# Nanobody changes at the helical face of ribonuclease VapC

The target is Ribonuclease VapC from Planctomycetota, possibly a single domain of it. VapC proteins are the toxin half of a common bacterial toxin-antitoxin system. The binder is a nanobody of 112 residues. All structures and binding effects below come from computation; none has been measured.

Target sequence: MSDVVVDSSVVAKWFAPEPNSVKARRLLKDVPAAGDRLVILDLAFAEVANAIWNKHRRKLMTRAEAEGSIANLLNSPLHAESAARLLKSAFEIAVKYDRAVYDAMFVALAHDLGIKGVTADEPLYNTTHADFPQIMLLRNWP

Starting binder sequence: EVQLVESGGGLVQAGGSLRLSCVASGIDLEDEFLAWYRQPPGNERDWVATIIVDVTAYADSVKGRFTVSRDNAKNTLYLQMNSLEPEDTATYYCWDLFHNIWGQGTLVTVSS

The two are predicted to dock like this:
Amino acid sequence: MSDVVVDSSVVAKWFAPEPNSVKARRLLKDVPAAGDRLVILDLAFAEVANAIWNKHRRKLMTRAEAEGSIANLLNSPLHAESAARLLKSAFEIAVKYDRAVYDAMFVALAHDLGIKGVTADEPLYNTTHADFPQIMLLRNWP
Amino acid sequence: EVQLVESGGGLVQAGGSLRLSCVASGIDLEDEFLAWYRQPPGNERDWVATIIVDVTAYADSVKGRFTVSRDNAKNTLYLQMNSLEPEDTATYYCWDLFHNIWGQGTLVTVSS
Repeated sequence: MSDVVVDSSVVAKWFAPEPNSVKARRLLKDVPAAGDRLVILDLAFAEVANAIWNKHRRKLMTRAEAEGSIANLLNSPLHAESAARLLKSAFEIAVKYDRAVYDAMFVALAHDLGIKGVTADEPLYNTTHADFPQIMLLRNWP
Repeated sequence: EVQLVESGGGLVQAGGSLRLSCVASGIDLEDEFLAWYRQPPGNERDWVATIIVDVTAYADSVKGRFTVSRDNAKNTLYLQMNSLEPEDTATYYCWDLFHNIWGQGTLVTVSS
């Protein structure tokens, strides 16, 4: 097993009872256990925090519960990469595949590092995986 | 039916230690998002510690003194509490995020 890039769609499932959350937790277990790293864009921390905040806003989580989730996110074995260094390549991908730049940054990161990228975003996978075979759907994680 | 049952609370002098247990039935704790919370008398429930898989996090007030752990063979979550202070006096609860289930609580009283 090698290092694996994950996006916010995967990490957010650690903190919510959603489809494929078991697979997302399996990623958190398996990759570090193999001695490898989970790699994420620095901007994705804000995206996950926003998902947690939205659960709190919707009364699905108390403030104390949300604070615990944020603390756990910050202690998670996630190796952050700078989104800014990928901006040019991410923009080119966004234009080619008609996707938002922040979605394209995930693809750009996996491509730049030459490693597997796991996402729960099925439309992103469907539009990009033919040219970026390292992109995998979370539901297909073993 | 999923149930969480806390135990191990009691009266202890400041500087002492206690180990709380949270035994689960109806679920396996191995891959769950689990937490300890506490409710001081007359106050809201405060976060103490979380564990998901092997990732732990602690509230600043307990960091270095409390340790959360899990024994999968006994399906039990633990909270080891050392160097207890009177402000640690509270009812302690365990919580499972994905099932949104709480235990009944166990009272810890730390005397000065």

## The starting design

The nanobody sits across two helical stretches of the target, roughly Lys13 to Lys29 and Ala64 to Asn75, plus the loops beside them. Residues are numbered sequentially along each chain.

In CDR1, binder Glu30 and Asp31 form salt bridges with target Lys29, the backbone of Asp31 hydrogen-bonds to target Arg25, and Phe33 lies against target Phe15. In CDR2, Thr50 touches target Gly68 and hydrogen-bonds to Asn72. Ile52, Val53 and Val55 cover target residues from Trp14 to Pro77, while Ala57 meets Ala71 and Asn72. In CDR3, Trp95 contacts target Glu65, Leu97 contacts Phe15 and Ala16, and Phe98 sits among Trp14, Ala16, Pro17 and Arg25. Framework residues Tyr37 and Trp47 rest on the target's second helix.

This is the first working design. Each trial is compared with the working design of the moment.

## Trial 1: Asp31→Gly/Val53→Ile/Leu97→Ile

The predicted grip of the Asp31→Gly/Val53→Ile/Leu97→Ile variant on the target loosens by a large margin, and the working design stays as it was. Before the changes, Asp31 pairs with target Lys29, Val53 covers Leu28 and Lys29, and Leu97 covers Phe15 and Ala16. The model finds no reliable placement for the variant, so its new contacts are unknown. One probable cost is the salt bridge, since glycine has no side chain to carry a charge, but the three changes cannot be separated.

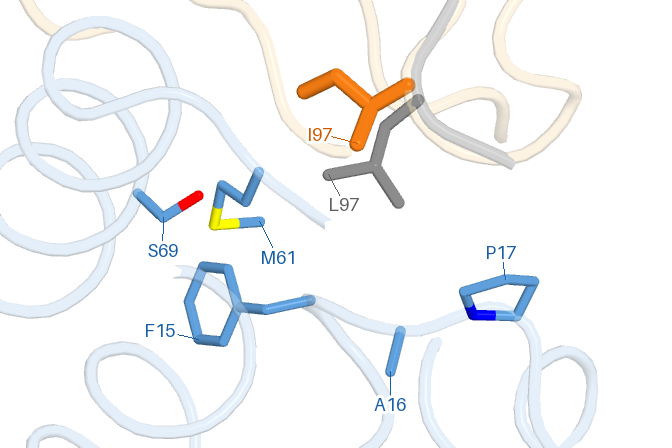
Leu97→Ile laid onto the earlier design's pose, with the old side chain in gray, the new one in orange and target residues, including Phe15 and Ala16, in blue. These views use one predicted model apiece and draw its polar contacts as dashes; the description keeps to bonds found in a majority of the models.

## Trial 2: Asp31→Asn/Phe33→His/Ile52→Tyr

Introduced into the working design, Asp31→Asn/Phe33→His/Ile52→Tyr is predicted to produce a large loss in binding to the target. It is not carried forward. The residues replaced are the partner of target Lys29, the ring against target Phe15, and an isoleucine resting on target Trp14, Arg25 and Leu28. Again the variant's pose cannot be trusted. Tyrosine is much bulkier than isoleucine and may not fit at position 52, though the trial does not isolate that change.

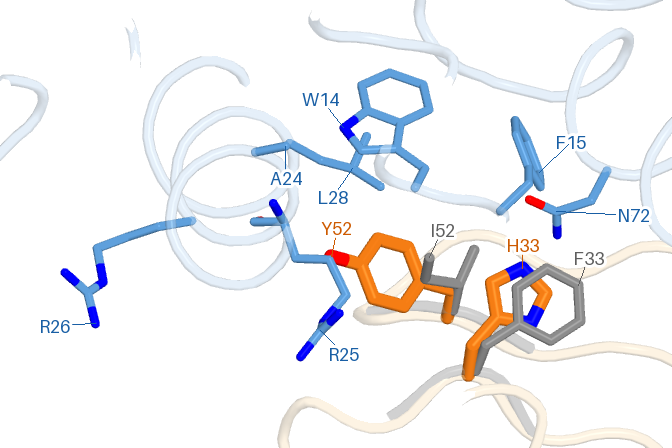
Ile52→Tyr and Phe33→His laid onto the earlier design's pose, near target Trp14, Phe15, Arg25 and Leu28.

## Trial 3: Thr50→His

Under the Thr50→His variant, interaction with the target is predicted to be disfavoured, by a plain margin, so threonine stays for now. His50 keeps a hydrogen bond to target Asn72 but trades contact with Gly68 for contact with Asn72 and Asn75. The whole binder shifts: Glu30 loses its salt bridge with target Lys29, Asp31 its backbone bond to Arg25, and Phe33 its place on Phe15. The larger histidine ring probably forces this shift, and the lost CDR1 contacts would then be the price.

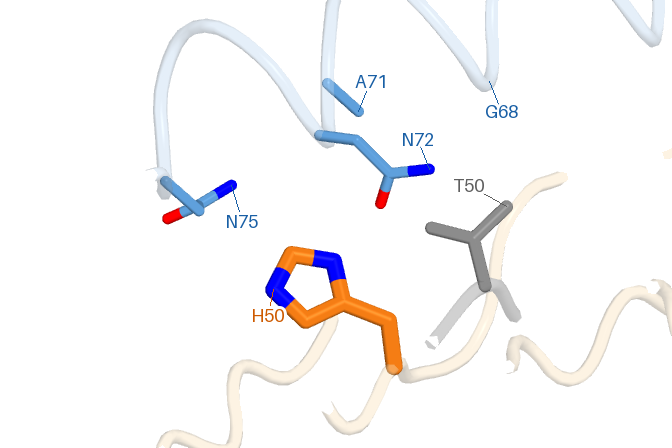
Thr50→His beside target Gly68, Ala71, Asn72 and Asn75.

## Trial 4: Thr50→His/Val55→Ile/Leu97→Lys

What the Thr50→His/Val55→Ile/Leu97→Lys variant does to predicted binding, relative to the working design, is improve it plainly. All three changes are carried forward. His50 now touches target Glu65, Gly68 and Asn72 and hydrogen-bonds to Asn72. Ile55 keeps its backbone bond to Asn72 and its contacts with Asn75, Ser76 and Pro77. Lys97 gives up its predecessor's contact with Phe15 and Ala16, but its side chain hydrogen-bonds to the backbone of Phe15 and forms a salt bridge with Glu65. That pairing of opposite charges may help. His50 alone was unfavourable, so the gain depends on its company, but which partner matters is not shown.

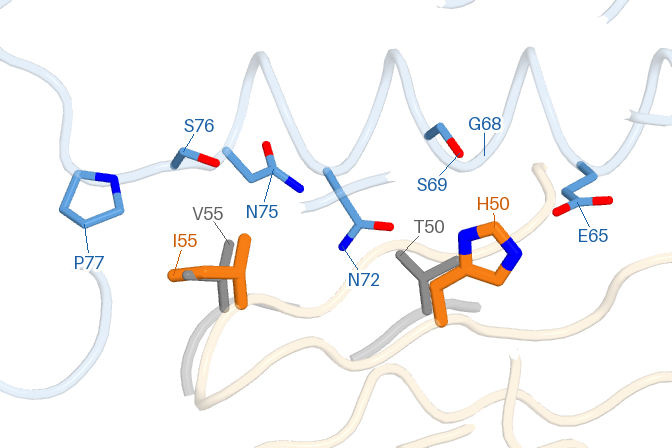
Val55→Ile and Thr50→His near target Glu65, Gly68, Asn72, Asn75 and Pro77.

## Trial 5: Ile55→Thr/Thr56→His/Phe98→Trp

The predicted grip of the Ile55→Thr/Thr56→His/Phe98→Trp variant on the target loosens greatly, and none of it is kept. In the working design Ile55 spans target Asn72 to Pro77, Thr56 bonds to Asn75 through its backbone, and Phe98 nestles among Phe15, Ala16, Pro17, Ser21 and Arg25. No dependable pose emerges for the variant. Tryptophan may simply be too large for the space phenylalanine fills, but either of the other changes could be responsible.

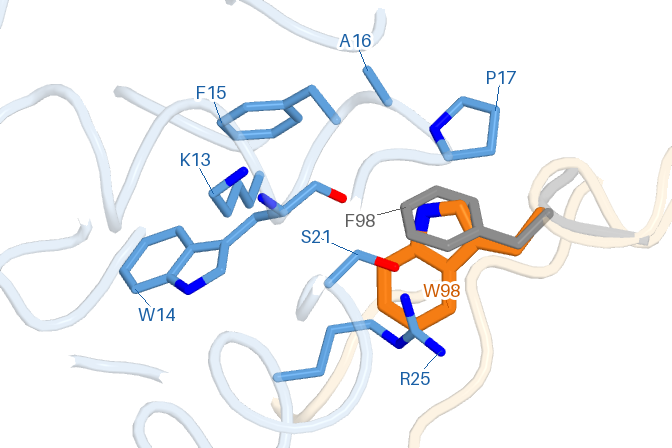
Phe98→Trp laid onto the earlier design's pose, among target Trp14, Phe15, Pro17, Ser21 and Arg25.

## Trial 6: Thr56→Val

Introduced into the working design, Thr56→Val is predicted to produce a plain gain in binding to the target, and it is carried forward. The only direct contact at this position, a backbone hydrogen bond to target Asn75, is the same before and after. Elsewhere, Trp47 regains target Ala71 and His50 adds a backbone bond to Asn72, while Ile52 leaves Arg25 and Lys97 loses its salt bridge with Glu65. Threonine's hydroxyl had no listed partner on the target, which may be why it can be given up; the contacts do not fully explain the gain.

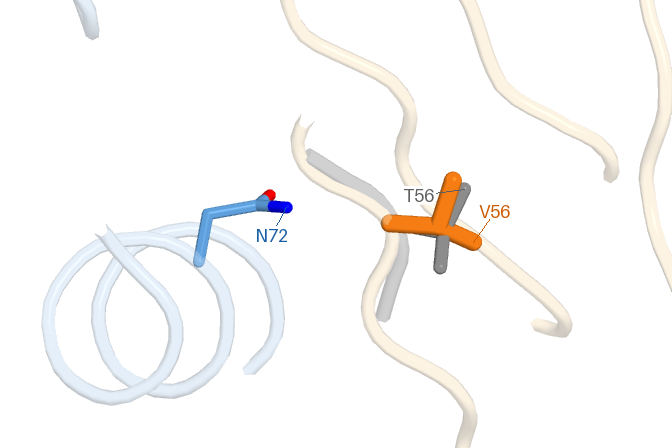
Thr56→Val, with target Asn72 drawn.

## Trial 7: His50→Thr

Under the His50→Thr variant, interaction with the target is predicted to be strongly disfavoured, so His50 stays. This single change restores the original residue in the newer background. His50 touches target Glu65 and Gly68 and bonds to Asn72 through both backbone and side chain; Thr50 keeps only a packing contact with Asn72. The return of the salt bridge between Lys97 and target Glu65 does not compensate. The smaller threonine probably leaves space that the histidine ring had filled.

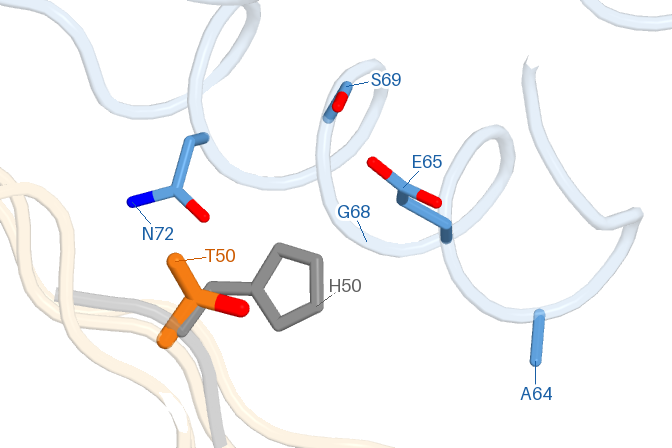
His50→Thr near target Ala64, Glu65, Gly68, Ser69 and Asn72.

## Trial 8: Asp31→Thr/Val53→Ile/Val56→Asn

What the Asp31→Thr/Val53→Ile/Val56→Asn variant does to predicted binding, relative to the working design, is reduce it plainly. The changes are dropped. Thr31 keeps the backbone bond to target Arg25 but loses the salt bridge with Lys29. Ile53 still covers Leu28 and Lys29 but no longer Arg25, and Asn56 keeps its backbone bond to Asn75. Farther off, Trp47 leaves Ala64 and Ala71. Threonine's lack of charge is a likely contributor, not an isolated cause.

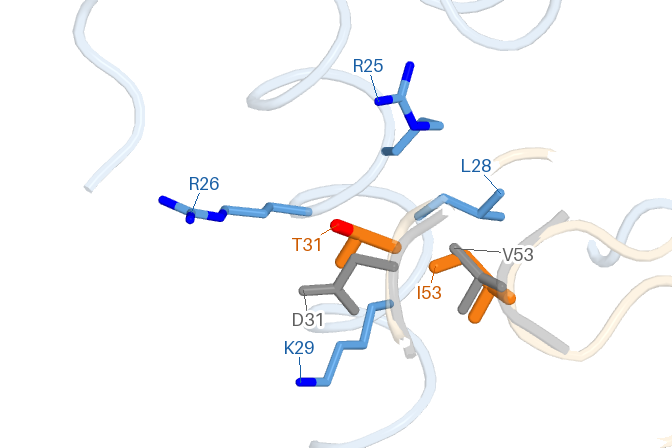
Val53→Ile and Asp31→Thr near target Arg25, Arg26, Leu28 and Lys29.

## Trial 9: Ile55→Leu

The predicted grip of the Ile55→Leu variant on the target loosens plainly, and Ile55 is retained. Leu55 reaches target Trp14 and still touches Leu28, Asn72 and Ser76, but it loses Asn75, Pro77 and the backbone bond to Asn72. His50 also gives up Glu65 and its own backbone bond to Asn72. New contacts, including a salt bridge between Glu32 and target Arg25, do not make up the difference. The two side chains are equal in size, so the position of the branch, nearer the backbone in isoleucine, probably matters here.

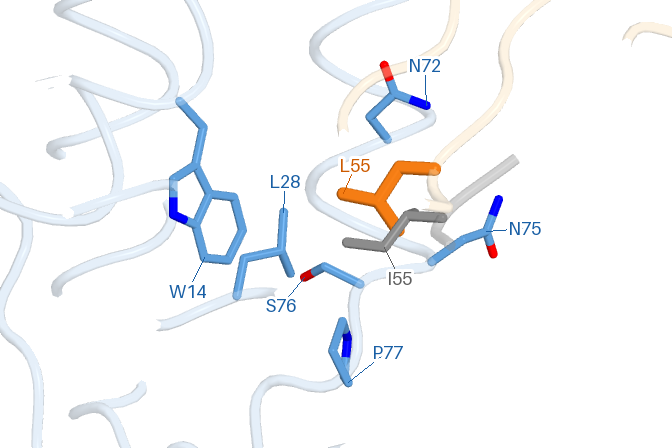
Ile55→Leu near target Trp14, Leu28, Asn72, Asn75, Ser76 and Pro77.

## Trial 10: Asp31→Glu

Introduced into the working design, Asp31→Glu is predicted to produce no net change in binding to the target, and Asp31 stays. Glu31 keeps the backbone bond to target Arg25 and the salt bridge with Lys29, and also packs against Lys29. Both residues carry the same negative charge, which probably explains the even result.

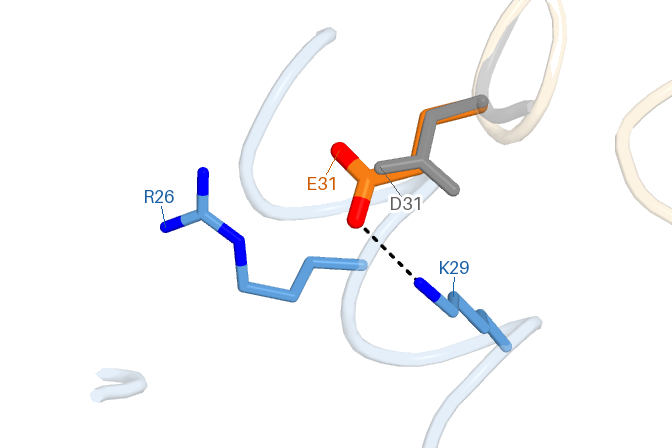
Asp31→Glu facing target Arg26 and Lys29.

## Trial 11: Val53→Trp/Ile55→Tyr/Ala57→Leu

Under the Val53→Trp/Ile55→Tyr/Ala57→Leu variant, interaction with the target is predicted to be strongly disfavoured, and the working design is unchanged. Val53 had covered target Arg25, Leu28 and Lys29, Ile55 the stretch from Leu28 to Pro77, and Ala57 the pair Ala71 and Asn72. The variant's own arrangement is left unresolved. All three new side chains are larger, so crowding along CDR2 is a reasonable suspicion, with no single change to blame.

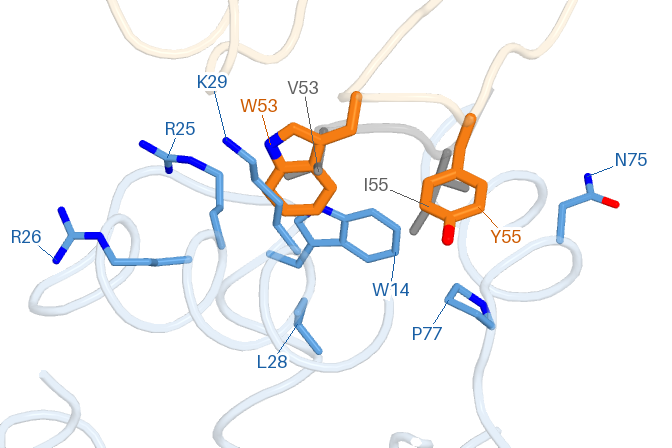
Ile55→Tyr and Val53→Trp laid onto the working design, near target Trp14, Arg25, Leu28, Lys29, Asn75 and Pro77.

## Trial 12: Phe33→Asn/Val53→Pro/Val56→Tyr

What the Phe33→Asn/Val53→Pro/Val56→Tyr variant does to predicted binding, relative to the working design, is essentially nothing. The changes are not adopted. Phe33 leaves target Phe15, while the side chain of Asn33 hydrogen-bonds to the backbone of Trp14 and to Arg25. Pro53 keeps Arg25 but loses Leu28 and Lys29, and Tyr56 retains the backbone bond to Asn75. Asparagine's new polar contacts may offset the lost packing, though changes with opposite effects could also be cancelling out.

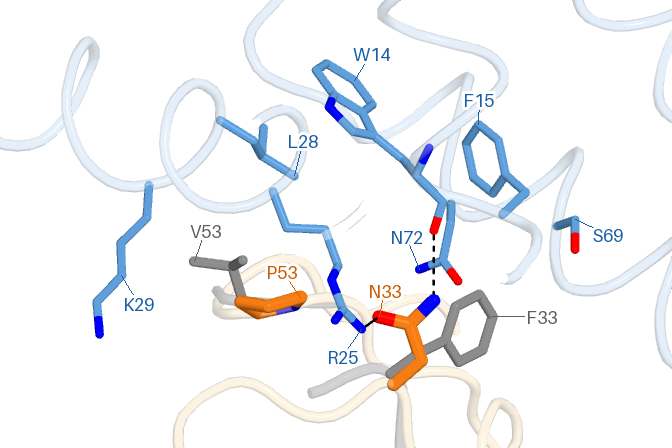
Phe33→Asn and Val53→Pro near target Trp14, Phe15, Arg25, Leu28 and Lys29.

## Trial 13: Phe98→Met

The predicted grip of the Phe98→Met variant on the target neither tightens nor loosens, and Phe98 stays. Met98 holds on to target Phe15, Ala16, Pro17 and Arg25, losing only Ser21. Methionine is also long and hydrophobic, so it probably fills much of the same space.

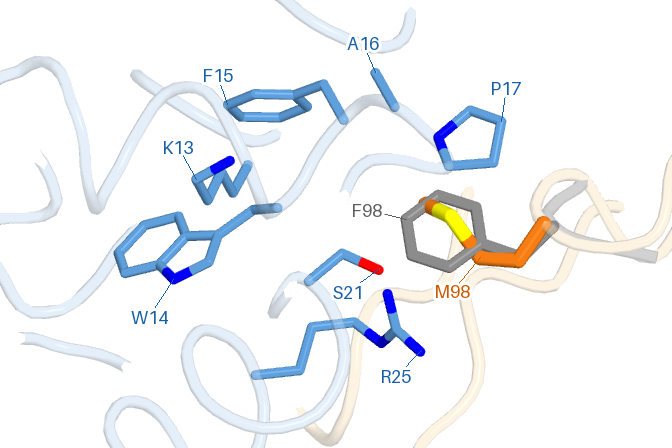
Phe98→Met among target Trp14, Phe15, Ala16, Pro17, Ser21 and Arg25.

## Trial 14: Ala57→Asp/Lys97→Arg/Phe98→Leu

Introduced into the working design, Ala57→Asp/Lys97→Arg/Phe98→Leu is predicted to produce a large loss in binding to the target, so all three are discarded. Ala57 had touched target Ala71 and Asn72, Lys97 had bonded to the backbone of Phe15, and Phe98 had filled its site between Phe15 and Arg25. What replaces these contacts cannot be read from the model. Arg97 keeps the positive charge, so lost charge there is an unlikely cause; the contacts do not say which change does the harm.

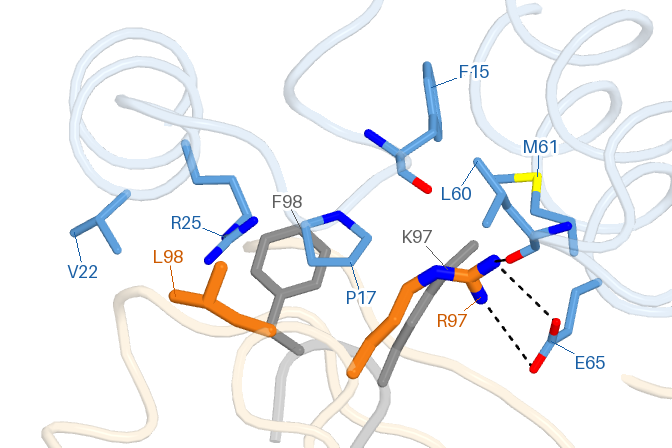
Phe98→Leu and Lys97→Arg laid onto the working design, near target Phe15, Pro17, Arg25, Met61 and Glu65.

## Trial 15: Glu32→Arg/Trp95→Asn/Phe98→Tyr

Under the Glu32→Arg/Trp95→Asn/Phe98→Tyr variant, interaction with the target is predicted to be disfavoured, plainly, and the changes are dropped. Position 32 has only marginal contact with target Arg25 either way. Asn95 loses Trp95's hold on Glu65, and Tyr98 touches Pro17 and Val22 instead of the fuller set around Phe98. His50 also leaves Glu65. Tyrosine's added hydroxyl may sit poorly in a mostly hydrophobic site, but the effects are not separated.

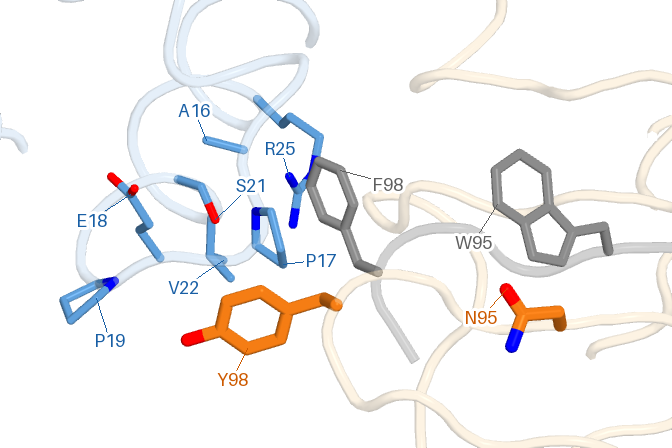
Phe98→Tyr and Trp95→Asn near target Ala16, Pro17, Ser21, Val22 and Arg25.

## Trial 16: Phe33→Asn/His50→Thr/Ile52→Val

What the Phe33→Asn/His50→Thr/Ile52→Val variant does to predicted binding, relative to the working design, is reduce it greatly. Nothing is carried forward. Asn33 again bonds to the backbone of target Trp14, but Thr50 loses Glu65 and Gly68, and Val52 loses Phe15 while keeping Asn72. Asp31 also drops its salt bridge with Lys29. His50→Thr alone was already very costly in this background, so it may account for much of the loss.

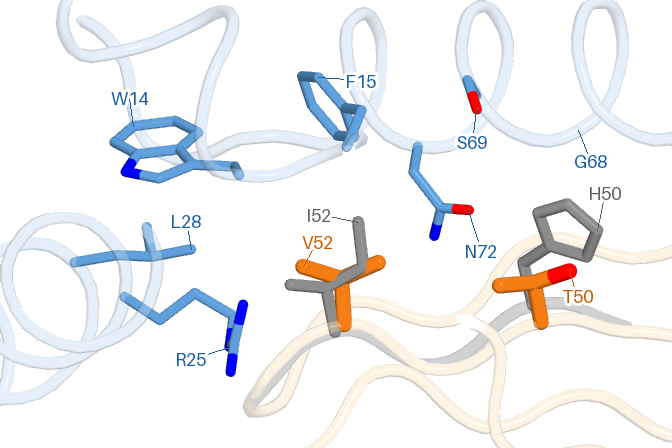
Ile52→Val and His50→Thr near target Trp14, Phe15, Gly68, Ser69 and Asn72.

## Trial 17: Phe33→Met/Ile52→Gln/Phe98→His

The predicted grip of the Phe33→Met/Ile52→Gln/Phe98→His variant on the target loosens by a wide margin, and the working design holds. Phe33 and Ile52 had both rested on target Phe15, with Phe98 close by among Phe15, Pro17 and Arg25. The variant has no trustworthy pose. Glutamine and histidine put polar groups where hydrophobic ones had packed, a plausible but unisolated cause.

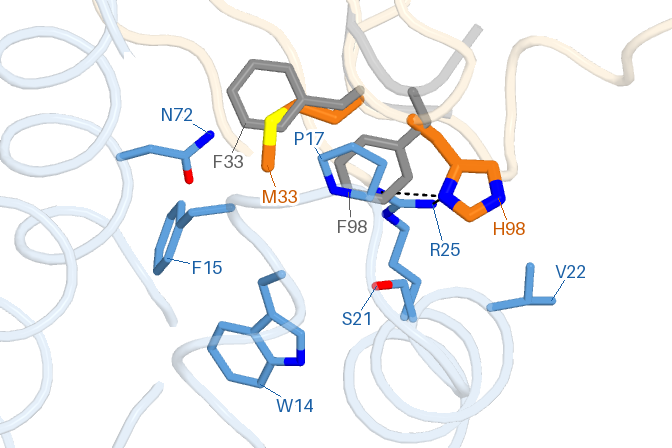
Phe98→His and Phe33→Met laid onto the working design, near target Trp14, Phe15, Pro17, Ser21 and Arg25.

## Trial 18: Glu30→Asp/Asp31→Glu/Ile52→Leu

Introduced into the working design, Glu30→Asp/Asp31→Glu/Ile52→Leu is predicted to produce a plain gain in binding to the target, and all three changes are carried forward. Asp30 keeps the salt bridge with target Lys29. Glu31 holds its backbone bond to Arg25 and pairs with both Arg26 and Lys29. Leu52 touches Trp14, Phe15, Arg25, Leu28 and Asn72, where Ile52 had only Phe15 and Asn72. His50 loses its backbone bond to Asn72. Asp31→Glu alone made no difference, so the gain probably needs one or both of the other changes; Leu52's wider hydrophobic contact is a candidate.

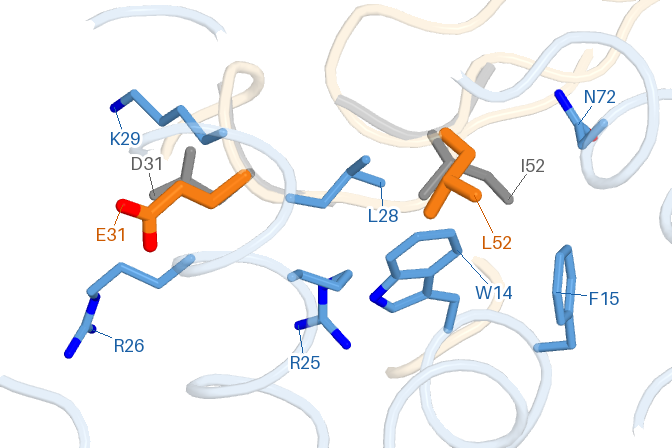
Ile52→Leu and Asp31→Glu near target Trp14, Phe15, Arg25, Arg26, Leu28 and Lys29.

## The final design

The design from trial 18 is the overall best, predicted to bind far better than the starting design. It differs from the start by Glu30→Asp, Asp31→Glu, Thr50→His, Ile52→Leu, Val55→Ile, Thr56→Val and Leu97→Lys.

Final binder sequence: EVQLVESGGGLVQAGGSLRLSCVASGIDLDEEFLAWYRQPPGNERDWVAHILVDIVAYADSVKGRFTVSRDNAKNTLYLQMNSLEPEDTATYYCWDKFHNIWGQGTLVTVSS

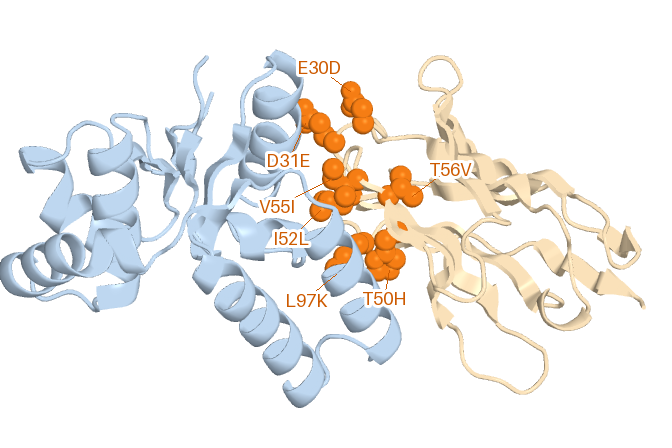
The whole final complex, with the target in pale blue, the binder in pale orange and the side chains that differ from the start as orange spheres.

## What this target wants from a binder

The predictions favor negative charge at binder positions 30 and 31, facing target Arg26 and Lys29. Aspartate and glutamate are interchangeable at 31 when tested alone; glycine, asparagine and threonine appear only in losing combinations.

They favor a hydrophobic residue at 98, against target Phe15, Ala16 and Pro17. Phenylalanine and methionine do equally well, while tryptophan, leucine, tyrosine and histidine appear only in losing sets. At 52, leucine belongs to a winning set; tyrosine, valine and glutamine do not. Position 33 is less clear: phenylalanine serves throughout, and asparagine appears in one neutral set and one losing set.

Position 50, beside target Glu65, Gly68 and Asn72, depends on context. Histidine loses alone in the starting design, wins alongside Ile55 and Lys97, and is then costly to remove. At 55, isoleucine is favored over leucine, a comparison made directly. At 56, valine improves on threonine, while the backbone bond to target Asn75 survives every change whose pose can be read.

Lysine at 97 arrived in a winning set and can reach target Phe15, Glu65 or Ser69; arginine and isoleucine there appear only in losing sets. More tentatively, the predictions favor keeping valine at 53, small alanine at 57 and tryptophan at 95. The main things to avoid are large side chains crowded into CDR2, loss of the acidic pair in CDR1, and polar replacements at 52 and 98, with the caution that most of these were tried only in combination.